The target is Protein ImuA from Rhodobacterales, possibly a single domain of it: MLELWPDVYLTLGRVHEACGPSRRSLAIMIAQKTQGPIFWIVPQWGTDYLHADGMISFINPGRLTFLSPKRAEDILWCVEEVLRSGAVPLVVVDLPSLPALTPIRRLHLAAETGMSDGTSRPLGLLLTPGDGGAPGVESRWQLTASHQGPNNSWQLERIRSRTDAPRSWQLSLNPSGYELRPFRKGSKLYSGE

The starting binder is a nanobody, numbered sequentially along its chain, as is the target: QVQLQESGGGLVQAGGSLRLSCAASRSLPSNSIINWYRQPPGMQRELVATIFSRGRTFYADSVKGRFTISRDRARNTVYLQMNSLKPEDTGVYYCNALASVRGVRVGSDYWGQGTQVTVSS

Computed backbone of the complex, before any changes:
Amino acid sequence: MLELWPDVYLTLGRVHEACGPSRRSLAIMIAQKTQGPIFWIVPQWGTDYLHADGMISFINPGRLTFLSPKRAEDILWCVEEVLRSGAVPLVVVDLPSLPALTPIRRLHLAAETGMSDGTSRPLGLLLTPGDGGAPGVESRWQLTASHQGPNNSWQLERIRSRTDAPRSWQLSLNPSGYELRPFRKGSKLYSGE
Amino acid sequence: QVQLQESGGGLVQAGGSLRLSCAASRSLPSNSIINWYRQPPGMQRELVATIFSRGRTFYADSVKGRFTISRDRARNTVYLQMNSLKPEDTGVYYCNALASVRGVRVGSDYWGQGTQVTVSS
Repeated sequence: MLELWPDVYLTLGRVHEACGPSRRSLAIMIAQKTQGPIFWIVPQWGTDYLHADGMISFINPGRLTFLSPKRAEDILWCVEEVLRSGAVPLVVVDLPSLPALTPIRRLHLAAETGMSDGTSRPLGLLLTPGDGGAPGVESRWQLTASHQGPNNSWQLERIRSRTDAPRSWQLSLNPSGYELRPFRKGSKLYSGE
Repeated sequence: QVQLQESGGGLVQAGGSLRLSCAASRSLPSNSIINWYRQPPGMQRELVATIFSRGRTFYADSVKGRFTISRDRARNTVYLQMNSLKPEDTGVYYCNALASVRGVRVGSDYWGQGTQVTVSS
């Protein structure tokens, strides 16, 4: 298990999904909790955002390898190869659309091979548009900027998990680090606006 | 420990060719990934080419069609064949291996010391 925050875990050696407008920020927050090299795979038609200086500056650039495959079918193939290597603890892939189930099952098999043949327990992180829905992922998370509260605030939602019930939190970045607060029962949060 | 040593750099006229070699100090796992990076003068290091474990290759647009990455597993060596060189290809070329080697820390990321390539006009 990778612990991001209290009660917020990612099962290692599995493929997870991040969606919502701030999904790339969530990917950076996840990366901050990992050690070692990172692959970040972006489609060729989306490379204009590869070198954004915002949240990406929180990651030592020496960790990052960016790949931009030209063909859509090559995107998940690259993820599969990275997971199989057993040497890359995190691979992030920015997908323009939801993937099919069969490729996702291959990613899980590749991660399993990487763990058995290597010494790494890799994470695959799929960044998907809208509310997500990639089939066969271990968990699905949504991050949305919050206009309620201080700057650098988000709503984090666990939409789906194989192991845990859906849940929501308020996430804030303060000078001392990230602070996570659960949403209170009976309160309607502004995530559904 | 895994150590990588680049060789084959040097001074070459525009339009010329060089072949860079990256020798590993020990056998790398079959599922390892090998990259070539370059650092142009005064610029950040940039990815040039990748060879994946199953032999598929990926190239930066700026070198596509001119550069070829290849791997000789028997010799523990990866090559970068650089043809039709341009002054813009000038820089320090680094070999990078992503390999999980028994007895070495997880998530290992190995870099060579680099070899200088200078392309004169």

All structures and binding effects described here are computed, and only experiments could confirm them.

## Mutant 1: N31E/F52S

In the binder's CDR1, N31 rests against target R84 and S85 and hydrogen-bonds to the R84 backbone. In CDR2, F52 lies against target L67, W77, C78, E81 and V82.

With both swapped, predicted affinity falls sharply, and the mutant cannot be placed reliably on the target. Serine probably covers too little of this largely hydrophobic patch, although the glutamate may share the blame. The starting design remains the incumbent, the best design so far.

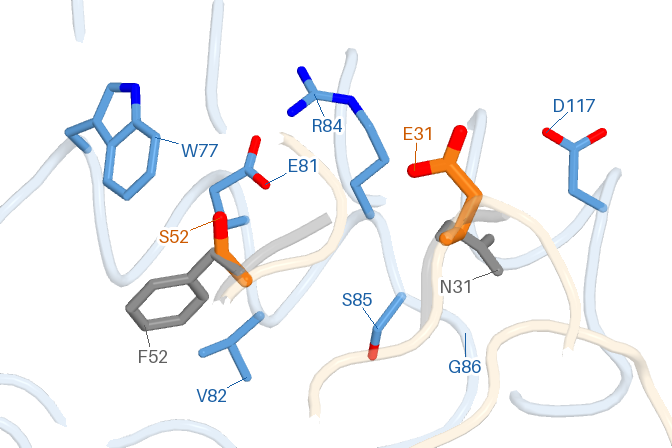
N31E/F52S laid onto the earlier pose near target W77, E81, R84 and S85, with old side chains gray, new ones orange and target residues blue. Only one of the repeated predictions is pictured each time, with dashes for its possible hydrogen bonds; a bond that most other predictions lack is treated as absent in the text.

## Mutant 2: F52R

This swap alone replaces the ring that lies against target L67, W77 and V82 with a long, positively charged side chain.

The predicted loss is large, and no dependable binding mode emerges. Arginine could in principle pair with target E81, but that prospect apparently does not make up for putting a charge among nonpolar groups.

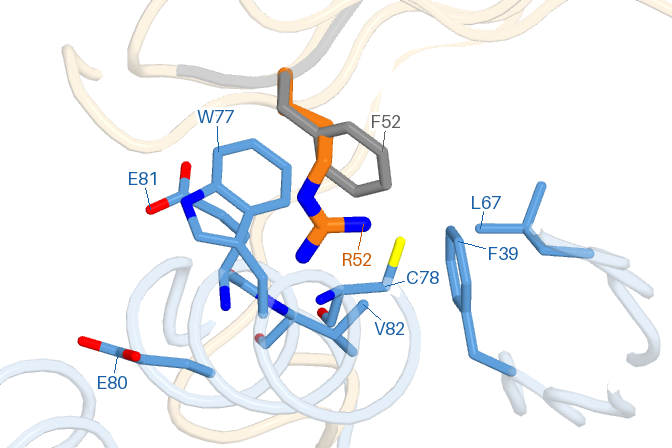
F52R laid onto the earlier pose, near target L67, W77, E81 and V82.

## Mutant 3: I33V/F58G

I33 in CDR1 contacts target F39, V82 and S85, while F58 in CDR2 covers target L67 and P69.

The mutant is a far poorer predicted binder, and its position on the target is uncertain. Both swaps remove hydrophobic surface, and glycine may also loosen the backbone. Losing a whole ring is the more drastic change, but the two effects cannot be separated.

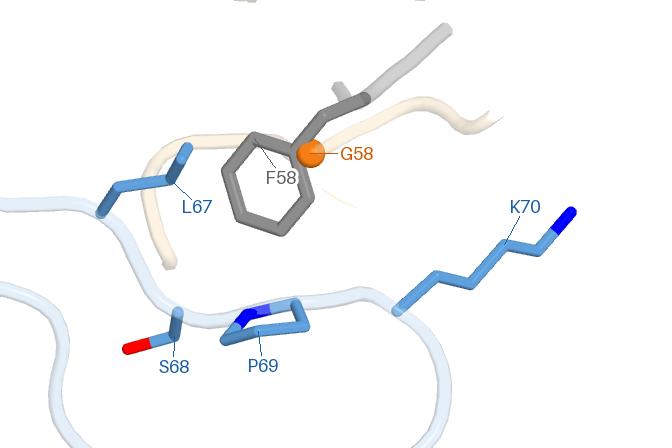
F58G beside target L67, S68, P69 and K70.

## Mutant 4: V106N

V106 in CDR3 only grazes target T119 and S120.

Predicted affinity rises, and V106N is carried forward in a new incumbent. The contacts do not explain the gain: N106 makes no lasting contact with the target, and binder S100 loses its hydrogen bond to target T119. A polar side chain may simply suit this loop position better.

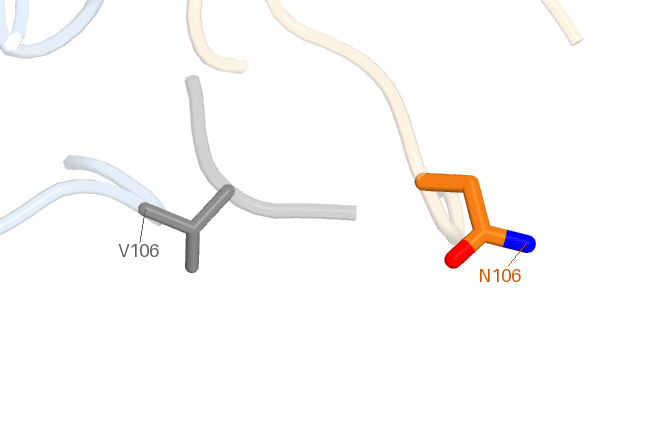
V106N, with the earlier binder laid onto the mutant's pose and no target residue near enough to draw.

## Mutant 5: F52Y

In the incumbent, F52 touches target F39, L67, W77, C78, E81 and V82. Tyrosine keeps the ring and adds a hydroxyl.

This mutant is predicted to bind much worse. Y52 retains W77 and E81 but loses the rest of the patch. Binder L98 also leaves target P37, while binder S100 picks up target D117 and S120. The hydroxyl may find neither room nor a partner, so being aromatic seems insufficient here.

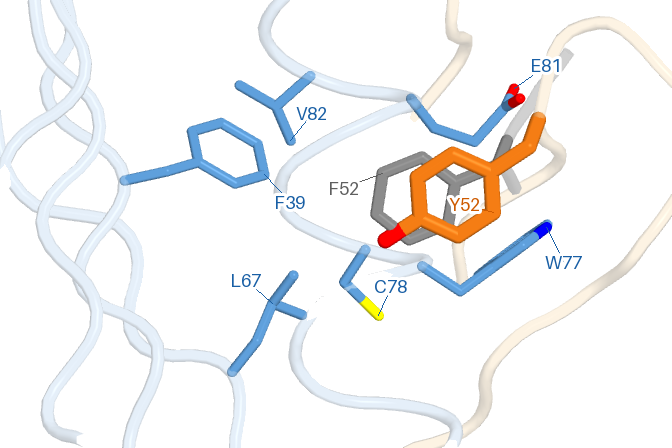
F52Y among target F39, L67, W77, C78, E81 and V82.

## Mutant 6: L98I/S100A

Both positions are in CDR3. L98 sits against target P37 and F39, and S100 touches target G118 and hydrogen-bonds to the backbone of target G86 and T119.

The result is a large predicted gain, and both swaps join V106N in the incumbent. I98 keeps P37 and F39 and adds target A87, while A100 nestles against target A87, G118 and T119.

The wider interface shifts too. Binder N31 trades its hydrogen bond to the target R84 backbone for one to the D117 backbone, binder R54 meets target R84, and framework D61 bonds to target Q44. Binder I33 and F52 lose target V82 and L67, respectively. Closer nonpolar fit in CDR3 may outweigh the lost serine bonds, but neither swap can be credited alone.

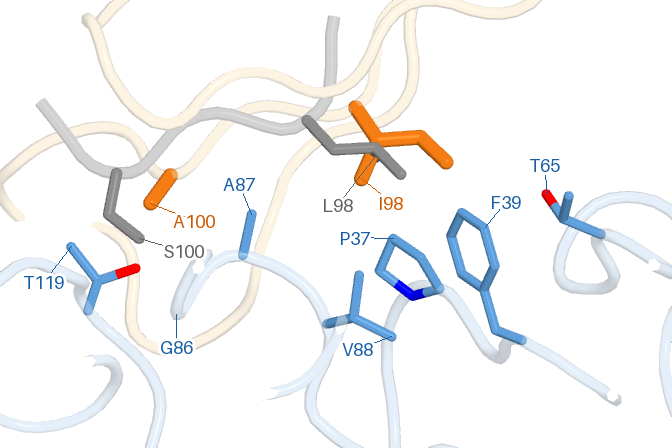
L98I/S100A near target P37, F39, A87 and T119.

## Mutant 7: R56Y/I98Y

R56 in CDR2 leans on target W77, and I98 contacts target P37, F39 and A87.

The predicted effect is negative, so the incumbent stays. Y56 spreads over target D74, W77 and C78. Y98 keeps P37 and F39, exchanges A87 for V88 and hydrogen-bonds to target T65. Binder N31 moves its backbone bonds from target S85 and D117 to R84. The bulky rings may nudge the binder out of its preferred seat, a reminder that new contacts need not mean a better fit.

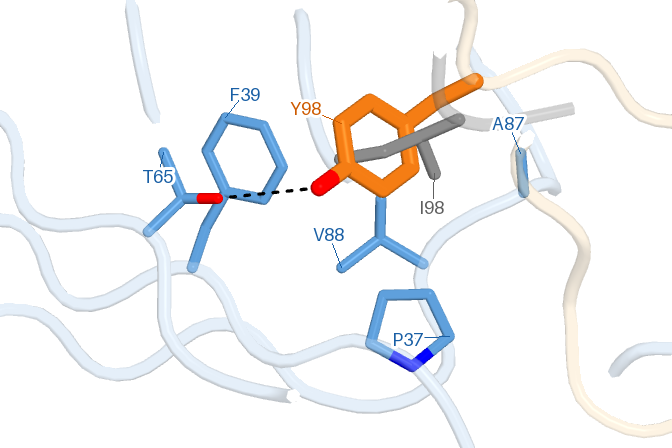
I98Y near target P37, F39, T65, A87 and V88.

## Mutant 8: F52V

F52 now rests mainly on target W77 and E81. Valine keeps the position hydrophobic but is short and branched.

Predicted affinity falls steeply, with no trustworthy placement of the binder. Hydrophobicity alone is evidently not enough, perhaps because valine lacks the reach and flat face of the ring.

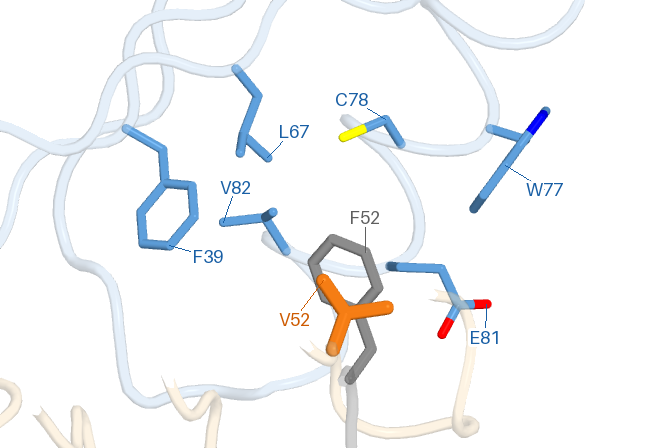
F52V near target L67, W77, E81 and V82.

## Mutant 9: N35Y

N35 in CDR1 makes only glancing contact with target F39 and T65.

Tyrosine here gives a much poorer predicted binder, even though Y35 makes firmer contact with both residues. The contacts alone do not account for this. The ring may be too large for the space between the two proteins.

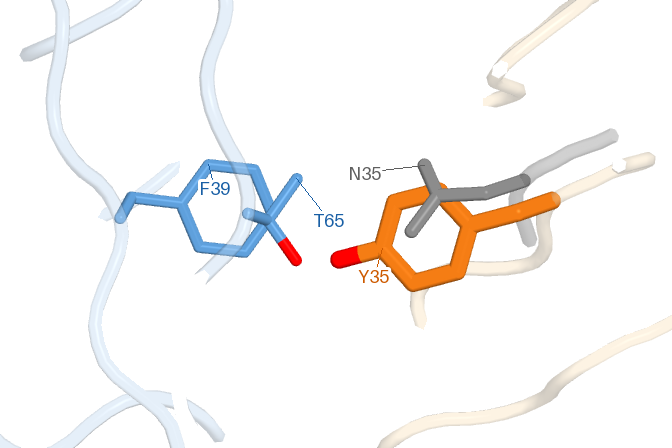
N35Y beside target F39 and T65.

## Mutant 10: R56I

This swap replaces the flexible, charged R56, which lies along target W77, with a branched hydrocarbon.

A large predicted loss follows. I56 still touches W77 and also reaches target E81, so no missing contact explains it. Branching next to the backbone may suit this part of CDR2 poorly.

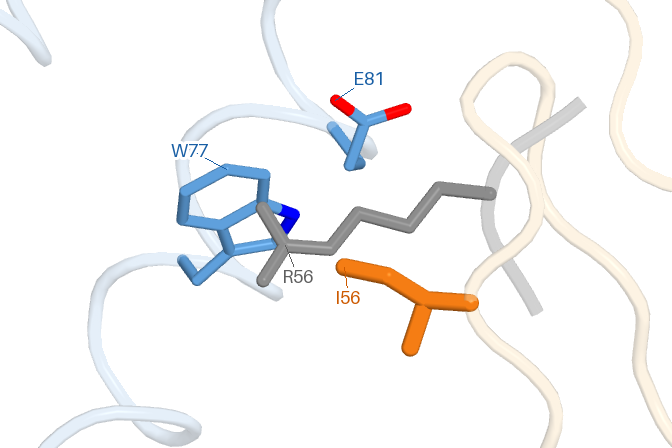
R56I beside target W77 and E81.

## Mutant 11: F52A

Alanine cuts F52 back to a methyl group, removing the ring that meets target W77 and E81.

The mutant is predicted to bind far worse, and its placement is unreliable. Since alanine adds neither charge nor bulk, this is the clearest sign that the ring itself supports the interface.

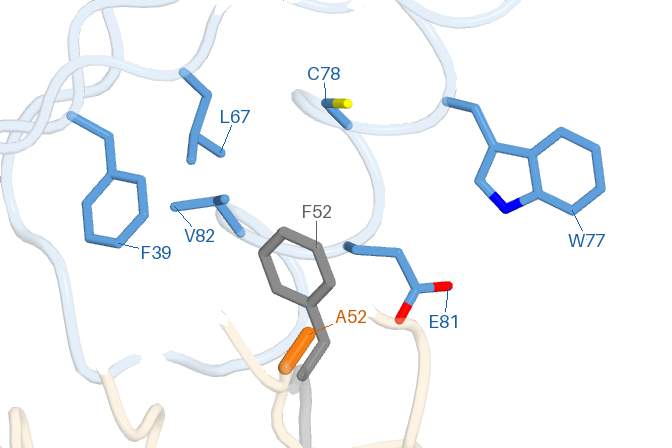
F52A near target L67, W77, E81 and V82.

## Mutant 12: R54D

R54 in CDR2 lies against target R84, bringing like charges together. In the starting design it formed a salt bridge with target E81.

Reversing the charge has a strongly negative predicted effect. D54 touches and hydrogen-bonds to target W77, but it also sits close to the acidic E81. Binder I33 and F52 regain target V82 and L67 without rescuing the mutant. Repulsion from E81 is a likely cause, suggesting that this neighbor matters more to position 54 than R84 does.

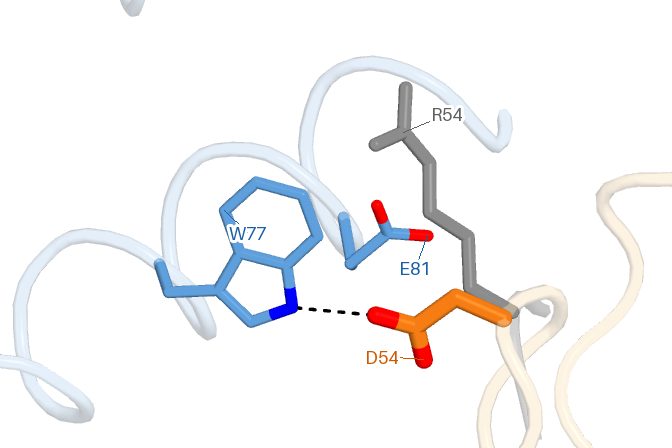
R54D near target W77 and E81, with the earlier binder laid onto the mutant's pose.

## Mutant 13: D109N

D109 in CDR3 just brushes target G62. Asparagine has nearly the same shape but no charge.

This mutant is a better predicted binder and becomes the incumbent, adding D109N to L98I/S100A/V106N. N109 hydrogen-bonds to the G62 backbone, while binder N31 loses its bond to target D117. An amide can donate a hydrogen bond to a backbone carbonyl, which a charged aspartate cannot, and that plausibly explains the gain.

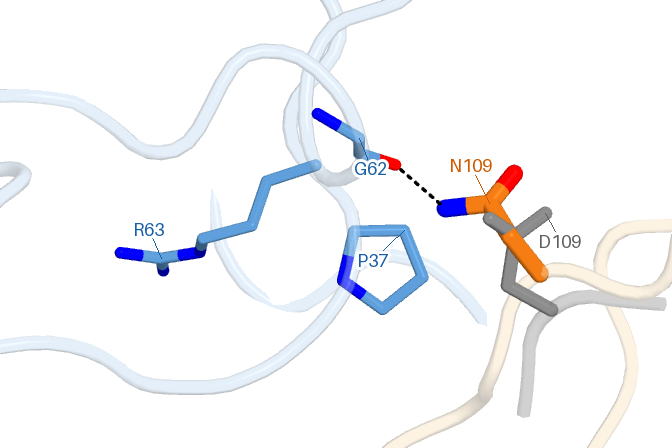
D109N near target P37, G62 and R63.

## Mutant 14: G107A

G107 in CDR3 forms a backbone-to-backbone hydrogen bond with target A87.

Predicted affinity is essentially unchanged, and the incumbent keeps its glycine. A107 touches target P37 and binder F52 regains target L67, but the A87 bond is gone. These changes may roughly cancel.

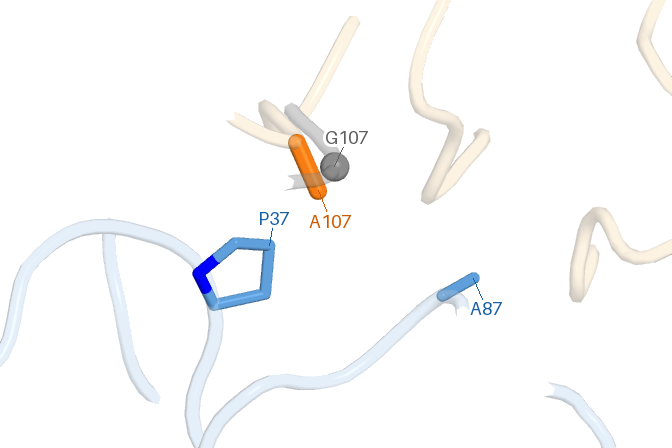
G107A beside target P37 and A87.

## Mutant 15: R56A/G107S

In the incumbent, R56 contacts target W77 and E81, and G107 bonds to the target A87 backbone.

The predicted effect is about neutral, and neither swap is kept. A56 still touches W77 and E81, while S107 meets target P37 and hydrogen-bonds to the A87 backbone. Binder F52 gains target L67 and V82, and binder N106 bonds to target Q35.

Arginine therefore seems dispensable at position 56, unless the serine masks a cost. The earlier loss with isoleucine may reflect its shape more than the missing charge.

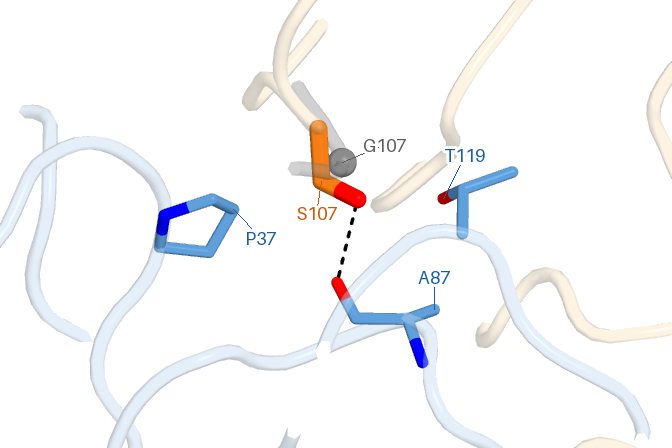
G107S near target P37, A87 and T119.

## Mutant 16: R105N

R105 in CDR3 skims target T119 and S120.

The mutant is predicted to bind about as well as the incumbent, which stays in place. N105 makes only faint contact with T119, so this position probably contributes little with either side chain.

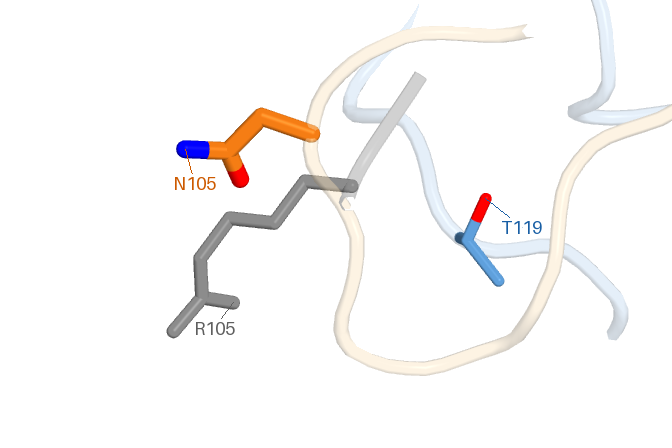
R105N beside target T119.

## What the predictions favor

The best design overall is L98I/S100A/V106N/D109N, a far better predicted binder than the start, with a confidently modelled interface: QVQLQESGGGLVQAGGSLRLSCAASRSLPSNSIINWYRQPPGMQRELVATIFSRGRTFYADSVKGRFTISRDRARNTVYLQMNSLKPEDTGVYYCNAIAAVRGVRNGSNYWGQGTQVTVSS

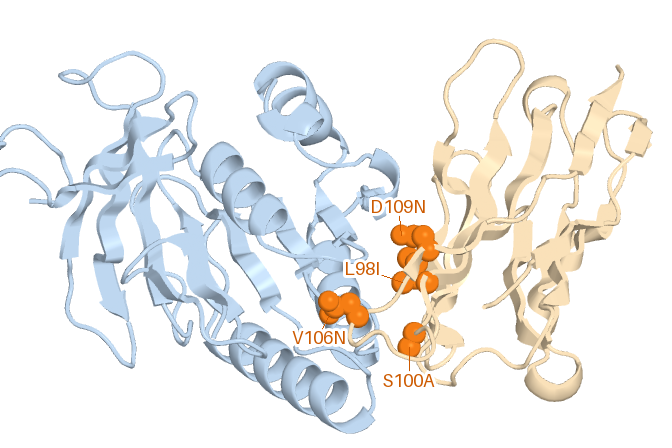
The final complex, with the target pale blue, the binder pale orange and the side chains that differ from the start shown as orange spheres.

On the target's helical surface around W77 and E81, the predictions favor phenylalanine at binder position 52, where smaller, charged and hydroxyl-bearing replacements all fare badly. They favor arginine over aspartate at 54, where it can form a salt bridge with target E81. Position 56 appears to accept arginine or alanine, but not isoleucine. I33 against target F39 and S85, and F58 against target L67, P69 and C78, are worth keeping, although they were only changed together. N31 and D61 supply hydrogen bonds to the target's S85 backbone and to Q44.

In CDR3, the preferred pairing is isoleucine at 98, against target P37 and F39, with alanine at 100, against target T119. Asparagine is favored at 109, where it bonds to the target G62 backbone, and at 106, for less clear reasons. Position 107 tolerates small residues, and 105 accepts arginine or asparagine.

The changes to avoid are any of the tested replacements for F52, an acid at 54, a bulky ring at 35, and tyrosines at 56 and 98 together. Overall, the predictions favor preserving the ring at 52 and the positive charge at 54 while making modest, uncharged swaps in CDR3.